Client: The target is peptidase M23B from the Parcubacteria group: MRKIGPFLTAISPHSHKGPFRWAIDFLVPDGTIVLAAENGKVIELKENSNKWGASPKFRDLLNFVTVQHKDGEYSQYCHLSKLSVSNAGLRIGSLVKKGQTIATVGKTGWTDRDHLHFIVFRGDADPKNSFGFKSLRVKFE

The starting minibinder is: QSSNLNLETKVDLILAVILEKEDPEYYFDFYQMGGEPGKKLGEAADEFKKMSIKELKEFFKENGIDYEKEMKKFKKELQ

Predicted structure:
Amino acid sequence: MRKIGPFLTAISPHSHKGPFRWAIDFLVPDGTIVLAAENGKVIELKENSNKWGASPKFRDLLNFVTVQHKDGEYSQYCHLSKLSVSNAGLRIGSLVKKGQTIATVGKTGWTDRDHLHFIVFRGDADPKNSFGFKSLRVKFE
Amino acid sequence: QSSNLNLETKVDLILAVILEKEDPEYYFDFYQMGGEPGKKLGEAADEFKKMSIKELKEFFKENGIDYEKEMKKFKKELQ
């Protein structure tokens, strides 16, 4: 089983265009281990789906985990196997270290192929007026 | 809702929607993010997709934004 994360093993990422232009798709097989890209805190997840399909009706069946980092940055890891975040011993509120196993890849949600969809973003919510989203460019060494 | 997004985020989404409408070679994926942020962005994209290009461009006039300059910048970042 192949590990994936910015620090271990990755197949060439696919760049996205438009609002998610800095999102990265890793074309890796289902079952690939997902590692945390940076130290952080799990703040949101969905992991109870085992359904997928190439149509919009599957968009709410996506499994994902969101990790909060310093300086208002977040990372999200999408298309995860059912229960794989819990199986890594994590829940909302868990602290994770860079390189720590956090999930496994699995086709869930609106997809037609094995891959990890990865995005780093900054979220600015003004509780009175507006929500801000900015995807961030990620560099790998 | 789109009314709950900040200006910079609305600009990015609207430019992508306009370009997808004007040029069938462009396809943008508005829906590959989970959780509350993904829900807000996807709902806004659904709303903007229902609007005409003329209505979407009026957003830029109403906010004092140079549409031609922003679209040129947006397209450059896609290359």
């Amino acid at each position: 089983m192949r590990k994936i994360g910015p620090f271990l093993t990755a197949i060439s990422p696919h760049s996205h265009k438009g609002p998610f232009r800095w999102a990265i798709d890793f074309l890796v097989p289902d079952g690939t281990i997902v590692l945390a890209a940076e130290n952080g805190k799990v703040i949101e997840l969905k992991e109870n789906s085992n359904k997928w399909g190439a149509s919009p009706k599957f968009r709410d069946l996506l499994n994902f985990v969101t990790v909060q980092h310093k300086d208002g940055e977040y990372s999200q890891y999408c298309h995860l196997s059912k229960l794989s975040v819990s199986n890594a011993g994590l829940r909302i509120g868990s602290l994770v270290k860079k390189g720590q196993t956090i999930a496994t890849v699995g086709k869930t949600g609106w997809t037609d192929r094995d891959h990890l969809h990865f995005i780093v973003f900054r979220g600015d919510a003004d509780p009175k007026n507006s929500f801000g989203f900015k995807s961030l460019r990620v560099k790998f060494e | 809702q789109s009314s709950n997004l900040n200006l910079e985020t609305k600009v990015d989404l609207i430019l992508a929607v306009i370009l997808e409408k004007e040029d069938p070679e462009y396809y943008f994926d508005f829906y590959q993010m989970g959780g509350e942020p993904g829900k807000k962005l996807g709902e806004a994209a659904d709303e903007f997709k229902k609007m005409s290009i003329k209505e979407l461009k009026e957003f830029f006039k109403e906010n004092g934004i140079d549409y031609e300059k922003e679209m040129k910048k947006f397209k450059k970042e896609l290359q």

Consultant: All the structures and binding effects we discuss are computed, and none is measured.

Client: Judge the variant with binder Leu78 to Gln: does predicted binding drop?

Consultant: No, it climbs. In helix 4, leucine only grazes target Lys17 and Gly18, while glutamine hydrogen-bonds with both. An amide probably suits this loop's exposed backbone. This variant becomes the parent.

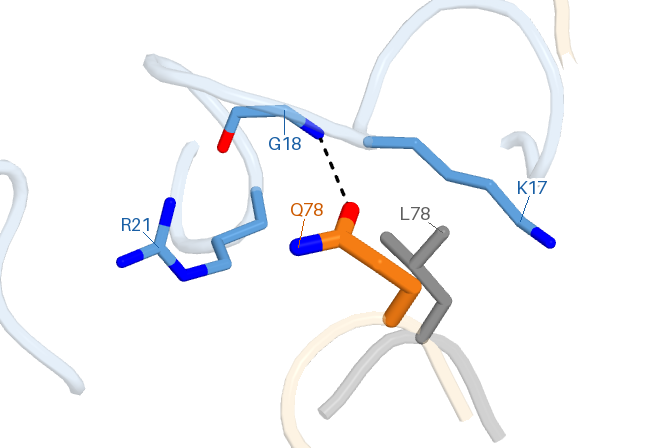
Leu78 to Gln beside target Lys17, Gly18 and Arg21, with the old side chain gray, the new orange and target residues blue. In every panel, a dashed line is a polar contact in that particular model; the text counts only contacts that most of the models share.

Client: Do Leu5 to Phe and Met33 to Val make the binder stickier?

Consultant: No, it is predicted to be less sticky. In the parent's loops, Leu5 rests on target Phe131 and Met33 on target Phe20, Gln76, Phe121 and Phe133. Valine may be too short for that aromatic cluster, but the variant cannot be placed reliably, so the cause is uncertain.

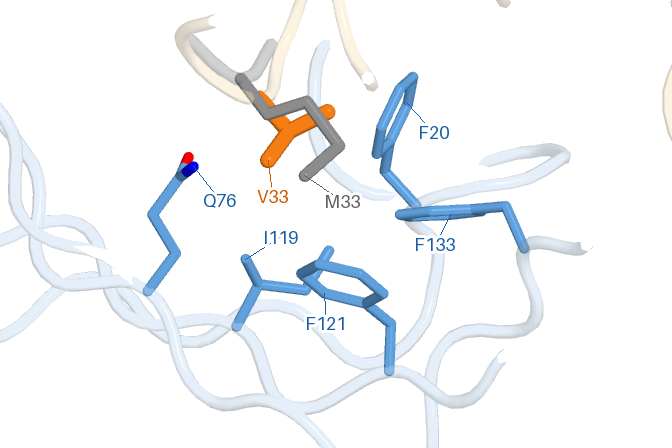
Met33 to Val near target Phe20, Phe121 and Phe133.

Client: Does the variant with Tyr27 to Lys and Pro37 to Phe enhance binding?

Consultant: Yes, modelled binding improves. Loop position 27 skims target His14 either way. In helix 2, proline meets only target Phe131, whereas phenylalanine also reaches Tyr74 and Phe121. Aromatic packing is the likelier explanation, though neither substitution is isolated. Both carry forward.

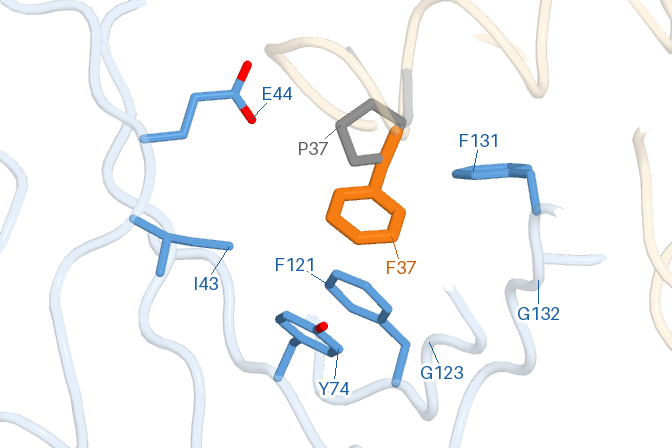
Pro37 to Phe among target Tyr74, Phe121 and Phe131.

Client: Are Thr9 to Phe and Gly34 to His gain-of-affinity substitutions?

Consultant: No, together they reduce predicted affinity. Loop residue His34 adds packing against target Arg59, Leu62 and Phe64. But in helix 1, phenylalanine trades threonine's hydrogen bond to the target Phe133 backbone for packing, and binder Asn6 loses its backbone bond to target Phe131. Those losses may outweigh the gains.

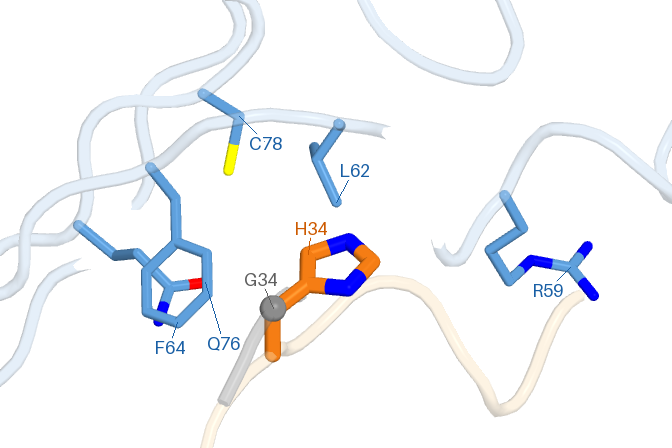
Gly34 to His near target Arg59, Leu62 and Phe64.

Client: After Phe28 to Tyr, how well does it bind?

Consultant: Less well than the parent, by prediction. Either ring at this loop position lies against target Lys17 and Gly18. Binder Gln32 loses touch with target His117, but the contacts offer no clear explanation.

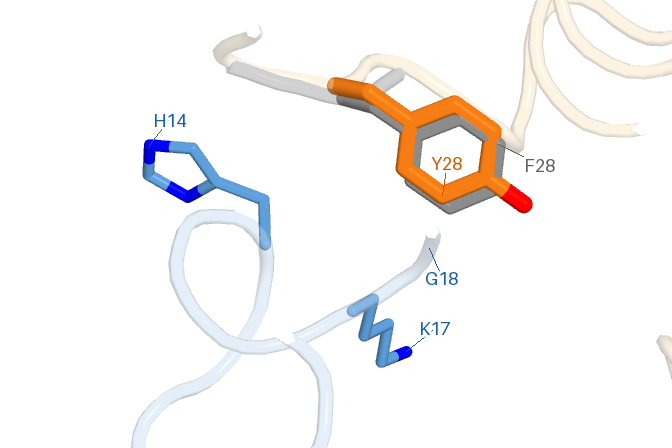
Phe28 to Tyr beside target His14, Lys17 and Gly18.

Client: Judge Gly34 to Pro with Glu36 to Arg: does binding drop?

Consultant: No, it is predicted to climb sharply. Proline keeps glycine's backbone bond to target Gln76, adds packing on Leu62, Phe64 and Cys78, and may stiffen the loop. In helix 2, arginine replaces a like charge beside target Glu44 with a salt bridge and bonds to the target Ile43 backbone. Either could drive the gain, and both join the parent.

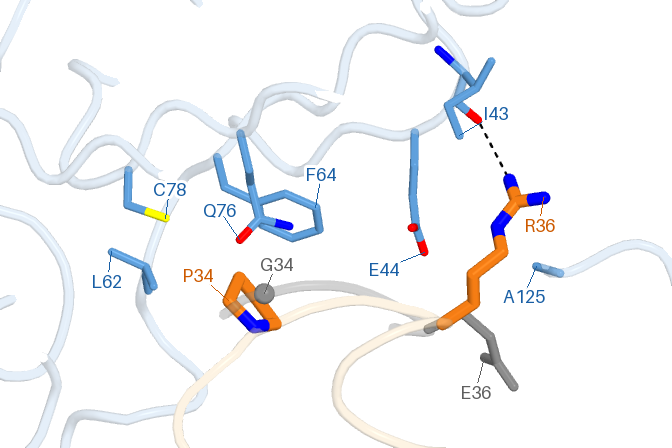
Gly34 to Pro and Glu36 to Arg near target Glu44, Leu62 and Phe64.

Client: Does Phe74 to Asn make it stickier?

Consultant: No, less sticky in the prediction. This helix 4 ring covers target Gly18 and Arg21, while asparagine hardly reaches Arg21. Binder Phe28 and Phe30 also lose contacts with target Gly18 and Pro19, respectively, suggesting the ring supports neighboring packing.

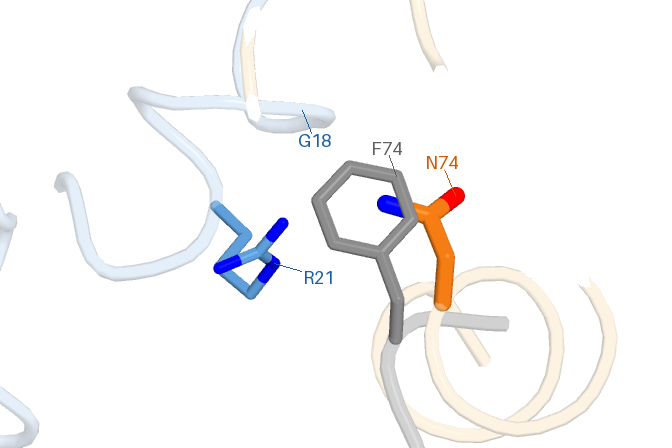
Phe74 to Asn beside target Gly18 and Arg21.

Client: On the current parent, does Phe28 to Tyr enhance binding?

Consultant: No, predicted binding is essentially unaltered. The ring still sits on target Lys17 and Gly18, while binder Tyr31 loses its backbone bond to target Arg59. The hydroxyl brings no apparent benefit on either parent, and phenylalanine stays.

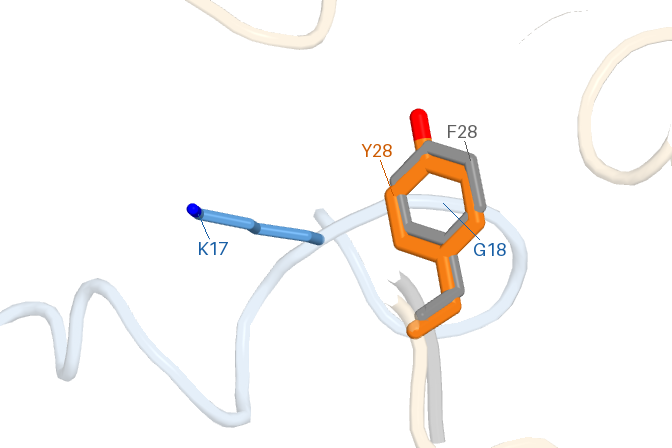
Phe28 to Tyr against target Lys17 and Gly18.

Client: Is Asp12 to Glu with Phe28 to Tyr a gain in affinity?

Consultant: No, computed affinity falls steeply. In helix 1, either acid pairs with target Arg21 and touches Lys134, though binder Phe30 now leaves target Pro19. Since Tyr28 alone is neutral on this parent, the longer acid is the suspect, but the contacts hardly explain so large a loss.

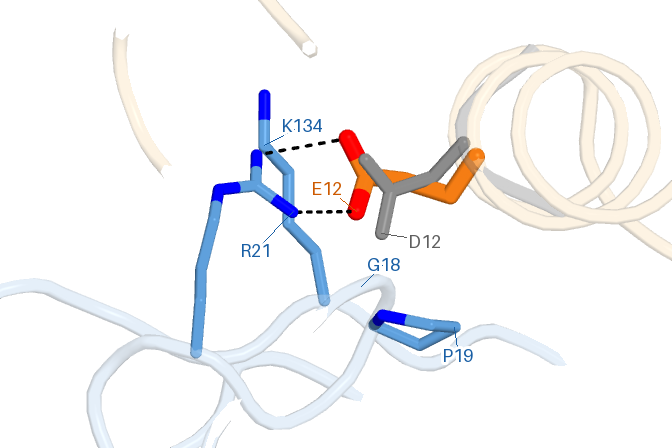
Asp12 to Glu near target Arg21 and Lys134.

Client: After Glu8 to Arg and Glu77 to Ile, how well does it bind?

Consultant: Probably far less well than before. Glu8 in helix 1 loses its salt bridge to target Arg122, and Glu77 in helix 4 loses its own to target Arg21. Binder Asp12 also parts from Arg21. This positively charged surface seems to need acidic partners.

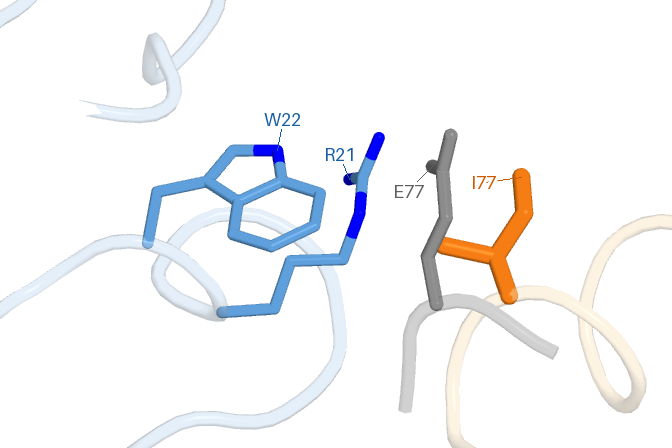
Glu77 to Ile beside target Arg21 and Trp22.

Client: Judge Leu13 to His with Asp29 to Glu: does binding drop?

Consultant: Yes, predicted binding drops heavily. Position 13 in helix 1 still touches target Pro19, and loop position 29 still pairs with target Arg59. Binder Tyr31 loses its bond to Arg59, and Met33 its contact with target Ile119. Polar histidine or the longer acid may unsettle the fit.

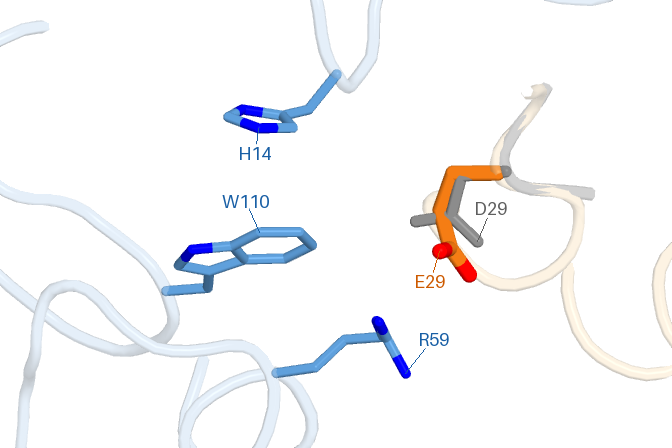
Asp29 to Glu near target His14, Arg59 and Trp110.

Client: Do Phe28 to Tyr and Lys40 to Ser make it stickier?

Consultant: No, it is expected to be much less sticky. Tyr28 keeps the ring's contacts. In helix 2, lysine packs against target Phe131, which serine scarcely reaches. With Tyr28 neutral alone, losing that long side chain is the likelier cause.

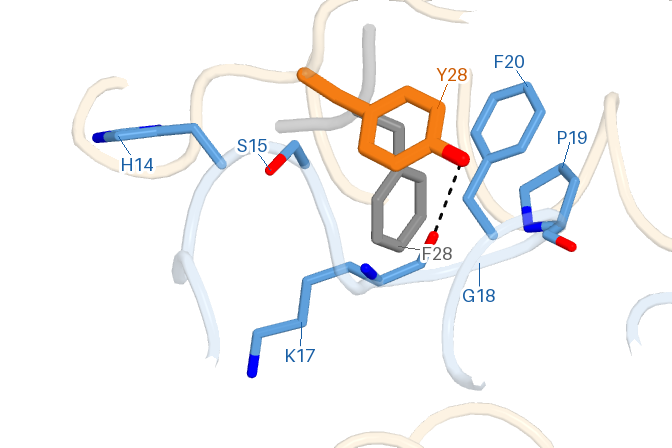
Phe28 to Tyr near target Lys17, Gly18 and Pro19.

Client: Does Asp29 to Glu with Gln32 to Pro enhance binding?

Consultant: No, it greatly reduces modelled binding. Position 29 gives up its salt bridge to target Arg59 and forms a backbone bond with His14. In the same loop, proline lacks glutamine's hydrogen bond to target Ser15 and its packing on Phe20. Either loss could matter.

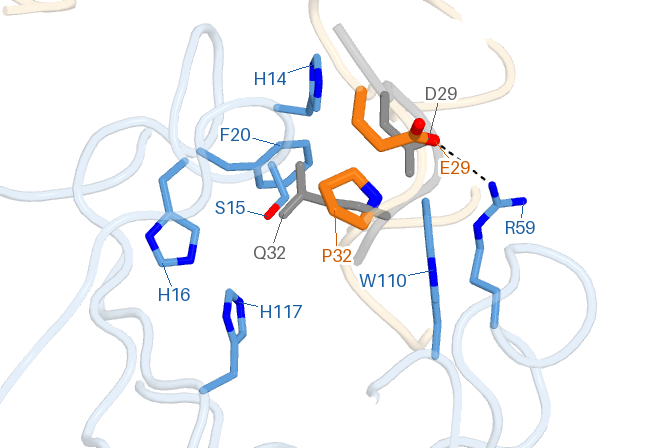
Gln32 to Pro and Asp29 to Glu near target Ser15, Phe20 and Arg59.

Client: Are Leu41 to Ala and Gln78 to Met gain-of-affinity substitutions?

Consultant: No, the pair lowers predicted affinity a great deal. In helix 2, alanine keeps leucine's contact with target Phe133 but misses Phe20. Methionine rests on target Lys17 and Arg21, but lacks glutamine's hydrogen bond to the Gly18 backbone.

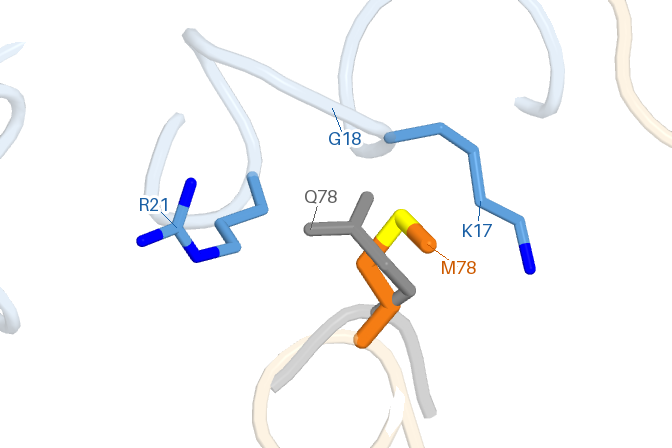
Gln78 to Met beside target Lys17, Gly18 and Arg21.

Client: After Ala16 to Asp and Arg36 to Ala, how well does it bind?

Consultant: Probably much less well. In helix 1, Ala16 packs on target Pro19, a nonpolar spot that aspartate only brushes. Ala36 keeps a backbone bond to target Glu44 but loses the salt bridge and the bond to Ile43. Both substitutions may contribute.

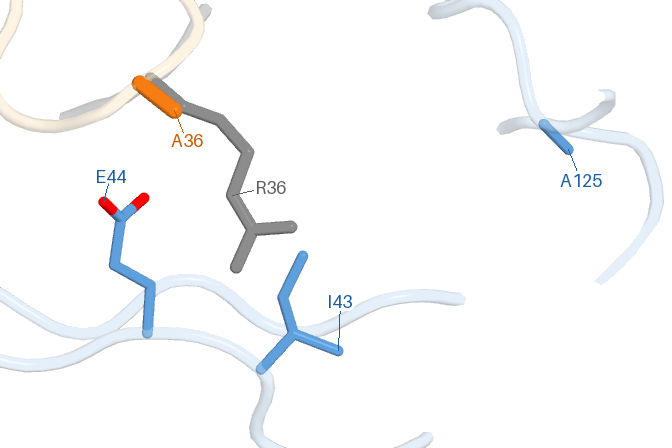
Arg36 to Ala near target Ile43, Glu44 and Ala125.

Client: Judge Tyr31 to Asp with Lys73 to Glu: does binding drop?

Consultant: No, the prediction has it climbing. Loop position 31 keeps its backbone bond to target Arg59, and position 73 in helix 4 has no lasting target contact either way. The contacts don't explain the gain, though added negative charge may suit the target's basic residues. Both enter the parent.

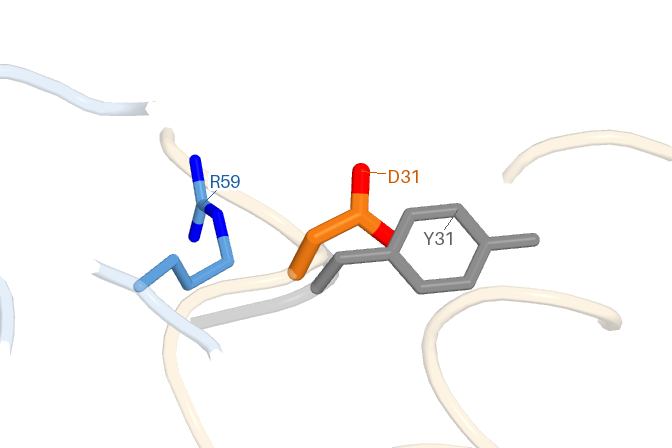
Tyr31 to Asp beside target Arg59.

Client: Do Thr9 to Met and Glu25 to Thr make it stickier?

Consultant: No, far less sticky, as modelled. Methionine adds packing around target Arg122 but loses threonine's bond to the Phe133 backbone, and binder Asn4 and Asn6 lose their backbone bonds to target Phe131. Loop position 25 gives up only a faint touch on target His16. As with Phe9, bulk may disrupt the backbone pairing.

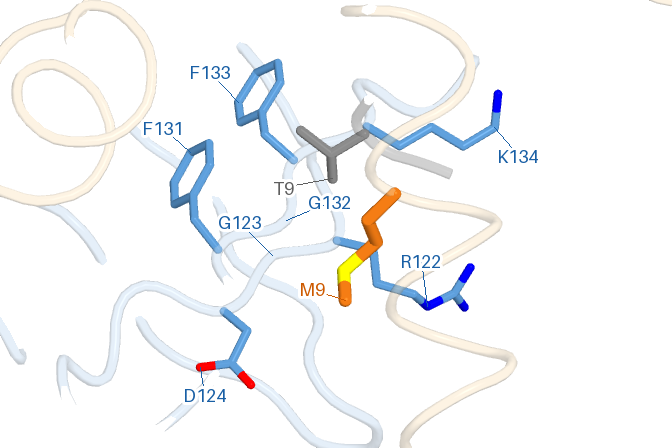
Thr9 to Met near target Arg122, Phe131 and Phe133.

Client: Does Ala16 to Asn with Asp29 to Glu enhance binding?

Consultant: No, predicted binding is much reduced. Asparagine still meets target Pro19, but glutamate loses the salt bridge to target Arg59. Every variant with Glu29 so far fares badly, even with that bridge intact, though always alongside another substitution.

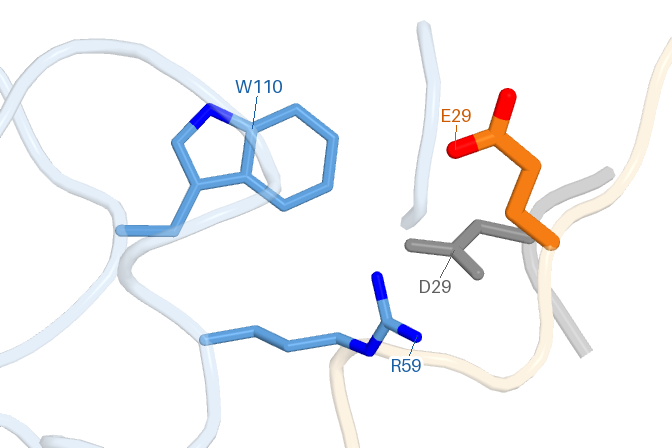
Asp29 to Glu near target Arg59 and Trp110.

Client: Is Pro34 to Gly with Gln78 to Leu a gain in affinity?

Consultant: No, computed affinity falls sharply. Restoring these starting residues removes proline's packing on target Leu62, Phe64 and Cys78, and glutamine's bonds to the target Lys17 and Gly18 backbone. A new salt bridge from binder Asp31 to target Arg59 apparently cannot compensate.

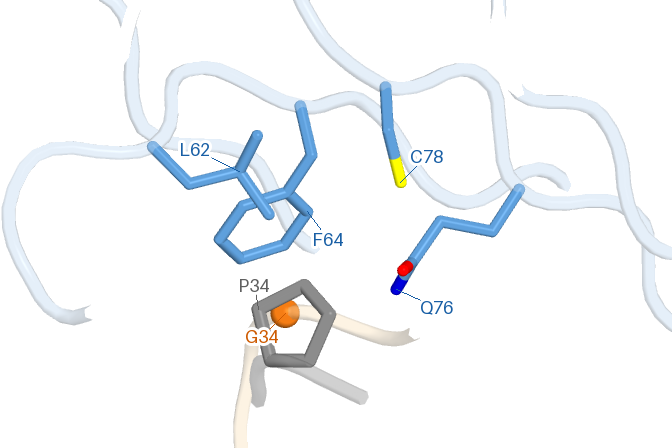
Pro34 to Gly near target Leu62, Phe64, Gln76 and Cys78.

Client: Which design comes out best overall?

Consultant: The one carrying Lys27, Asp31, Pro34, Arg36, Phe37, Glu73 and Gln78. It is predicted to bind far better than the starting design, with a confidently modelled interface: QSSNLNLETKVDLILAVILEKEDPEYKFDFDQMPGRFGKKLGEAADEFKKMSIKELKEFFKENGIDYEKEMKEFKKEQQ

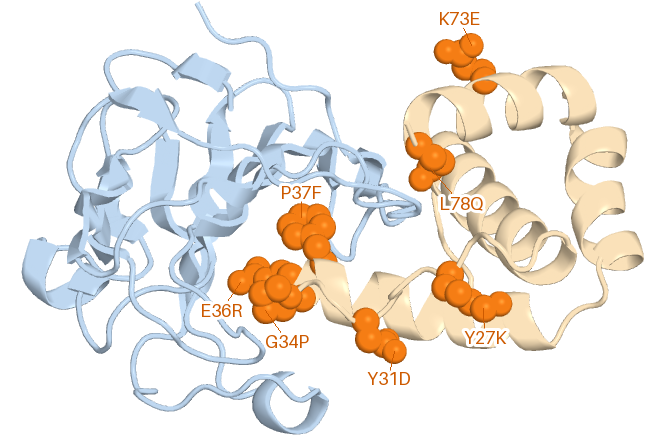
The final complex, with the target pale blue, the binder pale orange and side chains that differ from the start as orange spheres.

Client: What does this target want from a binder?

Consultant: The predictions favor nonpolar packing surrounded by well-placed polar groups. Binder Met33, Phe37, Leu41 and the long Lys40 side chain cover the target's aromatic patch of Phe20, Phe121, Phe131 and Phe133, while compact Pro34 fits against target Leu62 and Phe64. Along the target loop from Lys17 to Arg21, they favor small Ala16, aromatic rings at binder positions 28 and 74, and Gln78 bonding to the backbone.

They also favor matched charges: binder Glu8 with target Arg122, Asp12 and Glu77 with target Arg21, Asp29 with target Arg59, and Arg36 with target Glu44. Small, polar Thr9 appears to preserve the backbone pairing at target Phe131.

They disfavor bulk at binder position 9, longer acids at 12 and 29, polar residues at 16, shortened packing side chains and broken salt bridges. Most of these lessons come from paired substitutions, so the single-position evidence is clearest for Gln78 and Phe74.